Scientist: Which surface of the target does this nanobody cover? The target is a DMP19 family protein from Herbaspirillum: MSDVERQYWAVGCLSGEVYNGGFDQYFYNSSGATYSAAVDGLKAMGATTSLLLLQQAKQMIFGFADVPEETRARRSIQMSVESDALQQRLDELDKQFWKDPDNLAMRSEKFAISHGLVRAE

The starting nanobody is: QVQLQESGGGLVQAGGSLRLSCAVSGIIVSRNLMYWYRQAPGKQRELVAIILENGATSYADSAKGRFTISRDNTKNTVYLQMDNLKPEDTAVYYCNAFAGGKEYWGQGTQVTVSS

The predicted pose of the binder on its target:
């Protein structure tokens, strides 16, 4: 899978998980391993607000640490930092993401077309 | 262990400028998202500006074009340059970071803008 394919797929995973259960669920599930590719994908798509939201959620949970590739490691950290304050902050980020401030589906489709992942209309 | 200390507030005439500073210890400002918030009397605290790890910035609509968040990594300090100040900008301004499940606030610095 090329870097461009990885980025496109990672943004899809991010979007699907956040709409289903928020940023906390994104990191909790296997999708959380896509964090670095999702960051790169959001940058490449110009999805600046979505990128800011993702990076805020990452910092709130993982602080200075890299997001672990292993799902068990991510879950361990998430359980250790869980609190009402964290849940409230993450809920705020989820709601902003759900408003779709960057029109992410359109940006993701344009990205896929411009890189030959799907046919242009 | 983590300390955020704001300074630079004061009384200024409408149309004037102030630069706020947030001296930070215990965390590295270039490796964190750093925030400025403000709280006016009788109102909820509101986000004003964000600076990302990579130096990119974002602003509330009320601050765009007038306020600039920046940092000096050698001094581990975050700044808020506030230009063309309006009475509506009167508030206590807070420096903030949220990392690893913990929220860090300074004590705040008062900004008062007179007409």

Colleague: It covers a mostly helical patch with adjoining loops, including target Leu52, Gln56, Gln59, Met60, Phe64 and Arg89. Numbering is sequential along each chain, not by an antibody scheme. Every structure here, and every gain, loss or lack of change, is computed rather than measured.

Scientist: What does Y35L in CDR1 do?

Colleague: It is predicted to weaken binding. Binder Tyr35 hydrogen-bonds to target Gln56, whereas the leucine variant has no reliable placement on the target. Leucine probably lacks the reach and hydroxyl this position needs. The starting design remains the current lead.

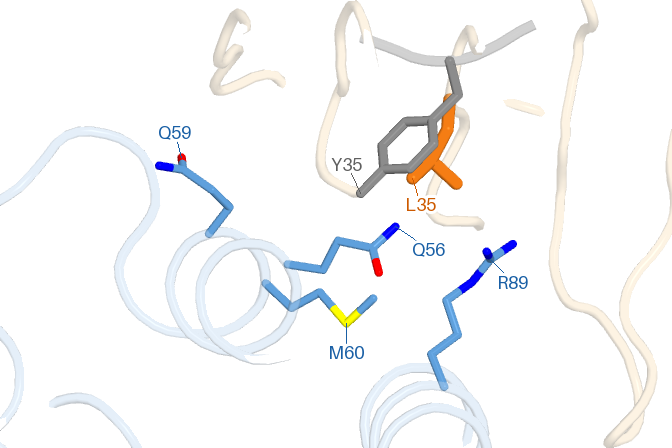
Y35L is shown near target Gln56 and Arg89, with the old side chain gray, the new one orange and target residues blue. Dashes in these pictures mark polar contacts in a single prediction; only those that persist from model to model count as bonds in the text.

Scientist: And E103D, in CDR3?

Colleague: Computed binding goes up, making this the current lead. Both acids form a salt bridge with target Arg89, but the shorter aspartate may hold it with less flexibility. Binder Glu53 also gains a backbone hydrogen bond to target Gln59.

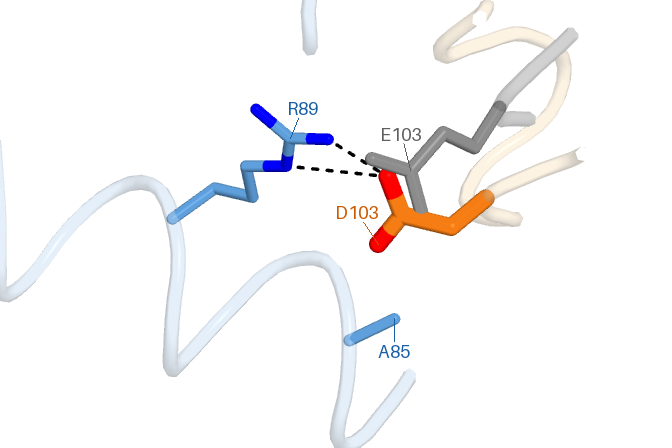
E103D is shown with target Ala85 and Arg89.

Scientist: What about N96L in the same loop?

Colleague: It is expected to hurt, so Asn96 stays. Its hydrogen bond to target Arg89 gives way to simple packing, and binder Leu52 loses contact with target Leu52. Arginine's charged group likely prefers a polar partner.

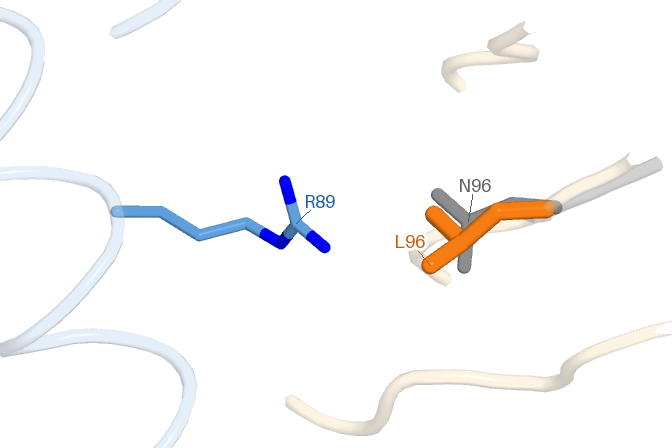
N96L appears beside target Arg89.

Scientist: How does E53D in CDR2 fare?

Colleague: This variant is predicted to bind much more tightly and becomes the current lead. Either acid makes a backbone hydrogen bond to target Gln59 and rests against Gln59 and Phe64, while the contact between the two chains' Leu52 residues disappears. These contacts don't explain so large a gain.

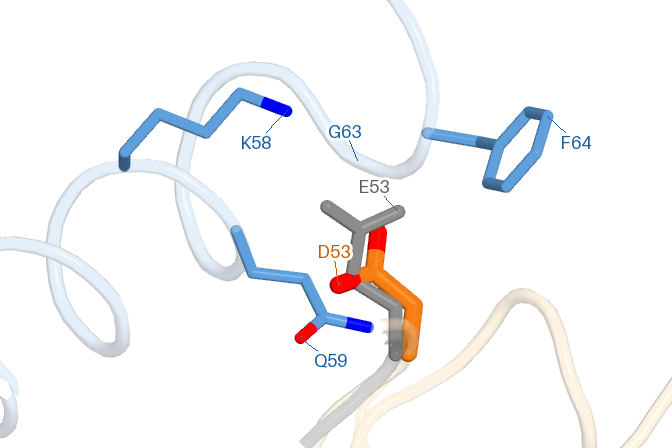
E53D is drawn with target Gln59 and Phe64.

Scientist: And A56G, further along CDR2?

Colleague: Computed binding goes down, so alanine is kept. Binder Ala56 grazes target Leu52, while glycine makes no lasting contact. Removing the methyl group may also loosen the loop.

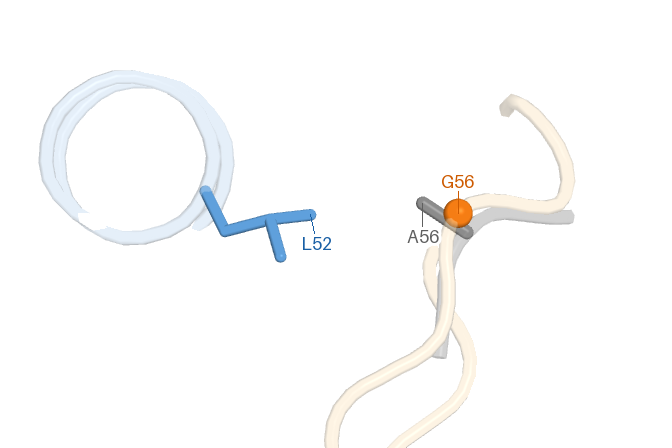
A56G is shown near target Leu52.

Scientist: What happens with L33D, Y35E, I50H and N96E together?

Colleague: They are predicted to weaken binding greatly and are dropped. In the current lead, Leu33 lies against target Gln59 and Met60, Ile50 brushes target Gln56, and Tyr35 and Asn96 hydrogen-bond to target Arg89. The variant has no dependable bound arrangement. Burying several acids could be costly, but no single replacement can be blamed.

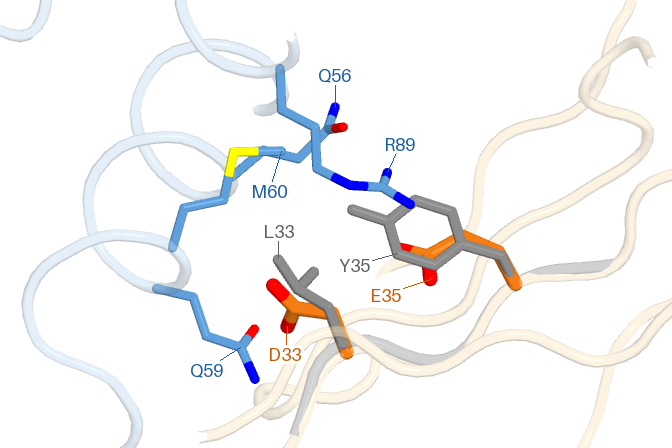
L33D and Y35E are overlaid on the earlier design's pose near target Gln59, Met60 and Arg89.

Scientist: What does S58V in CDR2 do?

Colleague: It is expected to help and joins the current lead. Binder Ser58 has no persistent target contact, whereas valine settles against target Leu52, plausibly covering exposed hydrophobic surface.

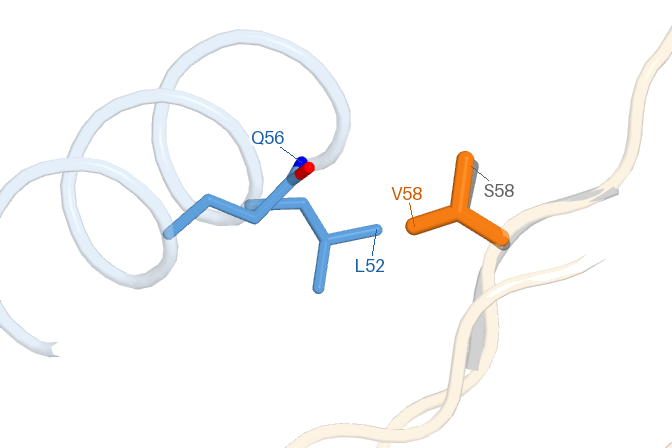
S58V appears with target Leu52 and Gln56.

Scientist: How about combining D53H, T57M, G101E and D103Q?

Colleague: Computed binding falls sharply, and none is kept. In the current lead, Asp53 engages target Gln59 and Phe64, Thr57 skims target Leu52, Gly101 makes a backbone hydrogen bond to target Ser83, and Asp103 pairs with target Arg89. The variant cannot be placed reliably. Losing the salt bridge may contribute, though the effects aren't separable.

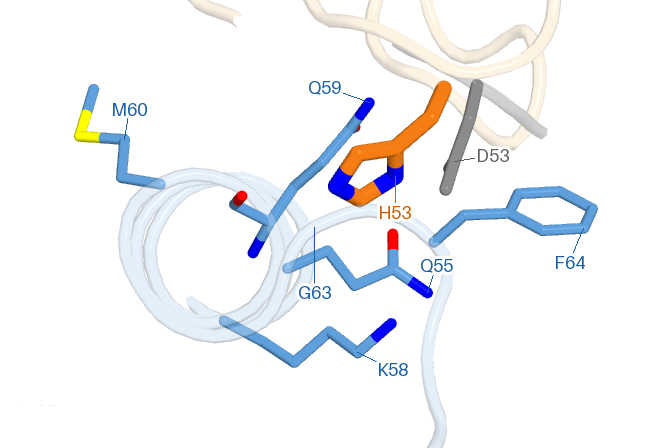
D53H is laid onto the earlier design's pose beside target Gln59 and Phe64.

Scientist: And G100A in CDR3?

Colleague: Predicted binding is about the same, so the current lead keeps glycine. Either residue only brushes target Val81, suggesting that the extra methyl fits but adds little.

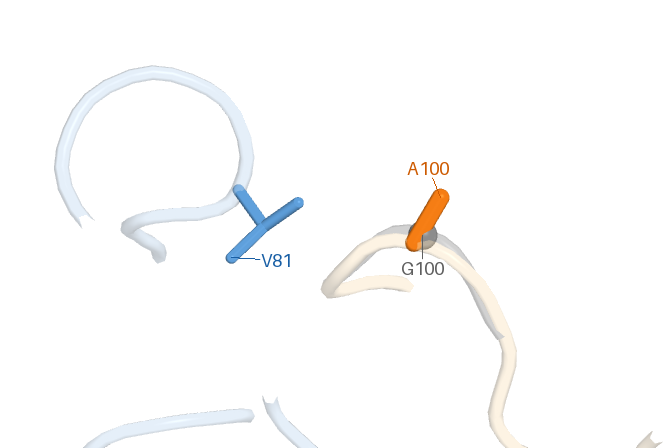
G100A is drawn beside target Val81.

Scientist: What about D103R?

Colleague: It is expected to hurt badly, so aspartate stays. Binder Asp103 forms the salt bridge to target Arg89, and with arginine no convincing complex emerges. Repulsion between the positive charges is the likely cause.

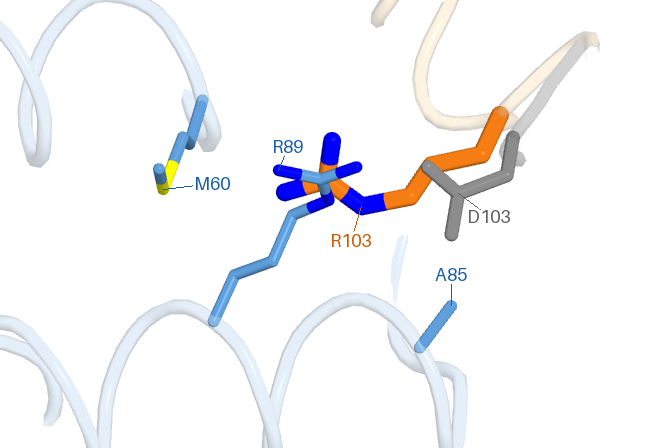
D103R is overlaid on the earlier design's pose near target Met60, Ala85 and Arg89.

Scientist: How does L52Y in the binder's CDR2 fare?

Colleague: That variant is predicted to bind far more weakly and is set aside. Leucine nestles against target Gln55 and Gln56, while tyrosine leaves the binding geometry uncertain. Its ring may be too bulky against this helix.

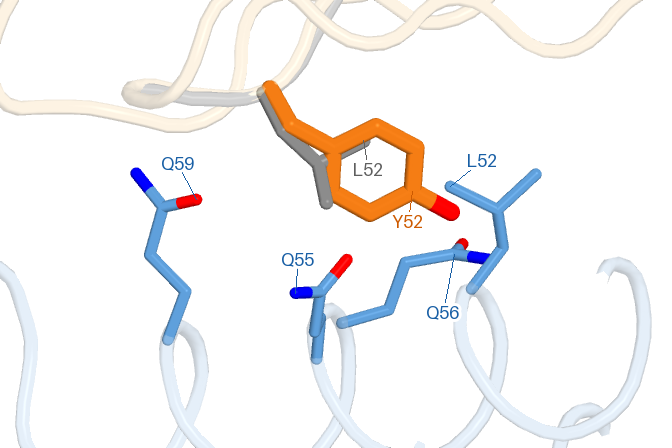
L52Y is laid onto the earlier design's pose by target Gln55 and Gln56.

Scientist: What about I28L and N32Y in CDR1, with A99G and G100A in CDR3?

Colleague: Together they are predicted to strengthen binding, and all enter the current lead. Binder position 28 still has no stable contact, and position 32 still grazes target Gln59. Binder Gly99 now lightly meets target Gln59, Met60 and Gly63. Ala100 forms backbone-to-backbone hydrogen bonds with target Gln59 and Met60, where Gly100 only brushes target Val81.

Elsewhere, binder Gly101 trades its bond to target Ser83 for one to the Met60 backbone, and binder Leu33 adds contact with target Gln56. Target Arg89 loses its packing with binder Tyr35 and its hydrogen bond with binder Tyr37. CDR3 appears to reseat, but no replacement earns individual credit, and G100A alone is predicted to be neutral.

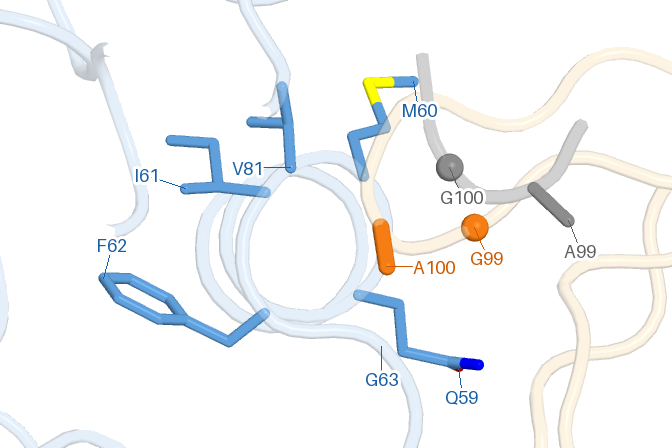
G100A and A99G are shown with target Gln59, Met60, Gly63 and Val81.

Scientist: And L52F in the binder?

Colleague: Computed binding drops steeply, so leucine remains. Leucine lies against target Gln55 and Gln56, whereas phenylalanine meets target Leu52 and Gln56. Its neighbours suffer: Asp53 loses its backbone hydrogen bond to target Gln59, Asn54 its hydrogen bond to target Gln55, and Val58 its contact with target Leu52. As with tyrosine, a ring probably crowds CDR2.

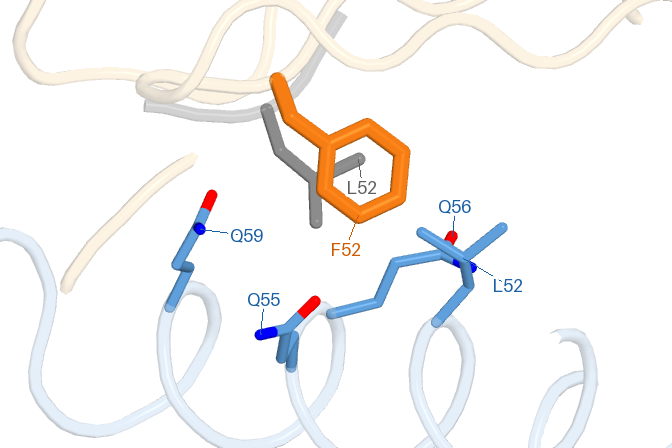
L52F appears with target Leu52, Gln55, Gln56 and Gln59.

Scientist: What does L33R in CDR1 do?

Colleague: It is predicted to weaken binding severely and is discarded. Binder Leu33 fits against target Gln56, Gln59 and Met60, but the arginine variant finds no trustworthy placement. A long, charged side chain probably suits this snug spot poorly.

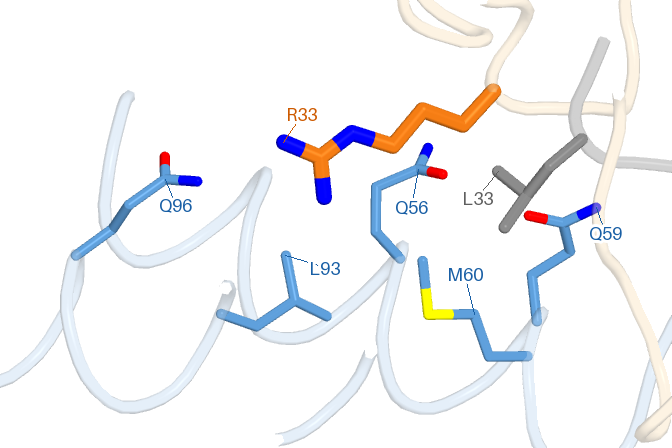
L33R is drawn with target Gln56, Gln59 and Met60.

Scientist: How about D53S?

Colleague: Computed binding hardly moves, and aspartate stays. Serine preserves the hydrogen bonding to target Gln59, including the backbone bond, and the contact with target Phe64, losing only the packing against Gln59. Since glutamate is predicted to do much worse than aspartate, compactness may matter more than charge.

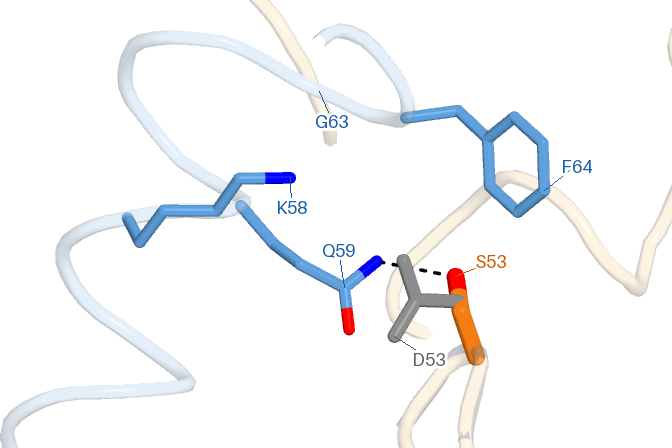
D53S is shown beside target Gln59 and Phe64.

Scientist: And L52N, V58T, G99A and D103T together?

Colleague: The variant is predicted to bind much more weakly, so none carries forward. Binder position 52 goes from packing against target Gln55 and Gln56 to skimming target Leu52 and Gln56. Position 58 swaps contact with target Leu52 for a hydrogen bond to target Gln56, while position 99 keeps its light contacts. Thr103 merely grazes target Arg89, ending the salt bridge, and binder Tyr35 loses its hydrogen bond there. Lost packing and charge pairing may both contribute.

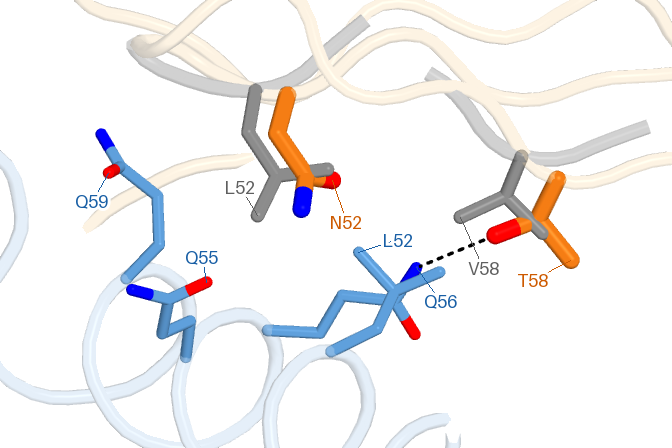
L52N and V58T appear with target Leu52, Gln55 and Gln56.

Scientist: What about N96K?

Colleague: It is expected to hurt greatly, and asparagine is retained. Binder Asn96 hydrogen-bonds to target Arg89, while the lysine variant has no well-defined bound position. Lysine cannot accept that bond and probably repels the arginine.

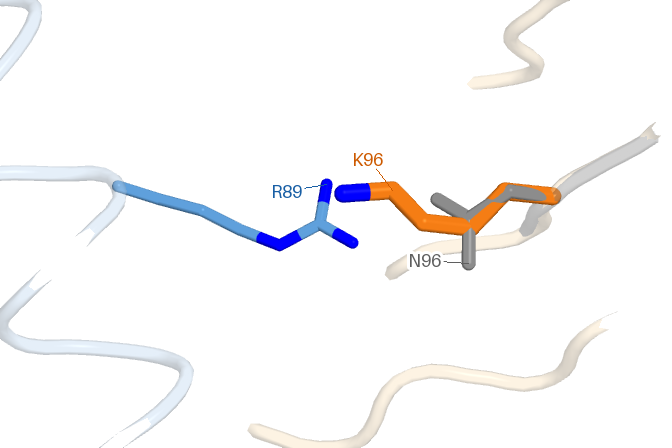
N96K is overlaid on the earlier design's pose beside target Arg89.

Scientist: Which design comes out best overall?

Colleague: The one carrying I28L, N32Y, E53D, S58V, A99G, G100A and E103D, which is predicted to bind far more tightly than the start, with a confidently modelled interface. Its sequence is: QVQLQESGGGLVQAGGSLRLSCAVSGILVSRYLMYWYRQAPGKQRELVAIILDNGATVYADSAKGRFTISRDNTKNTVYLQMDNLKPEDTAVYYCNAFGAGKDYWGQGTQVTVSS

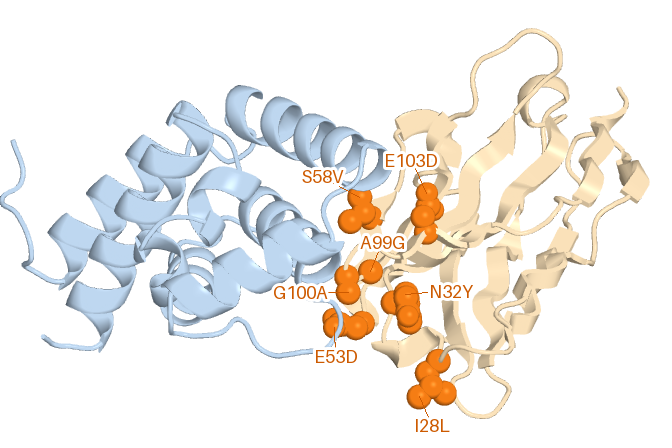
The whole final complex shows the target in pale blue and the binder in pale orange, with side chains that differ from the start as orange spheres.

Scientist: So what does this target want from a binder?

Colleague: The predictions favor polar partners around target Arg89: a short acid at binder position 103, with hydrogen bonds from Asn96 and Tyr35. Binder Phe98, never varied, covers target Met60, Ala85, Leu86 and Arg89. They also favor aliphatic side chains at binder positions 33, 52 and 58, along the target helix from Leu52 to Met60, and a compact polar residue at 53, beside target Gln59 and Phe64. Small residues at binder positions 99 to 101 appear to suit backbone pairing with target Gln59 and Met60.

The predictions argue against positive charge at binder positions 33, 96 or 103, aromatic rings at 52, glycine at 56, and leucine in place of the hydrogen-bonding side chains at 35 and 96.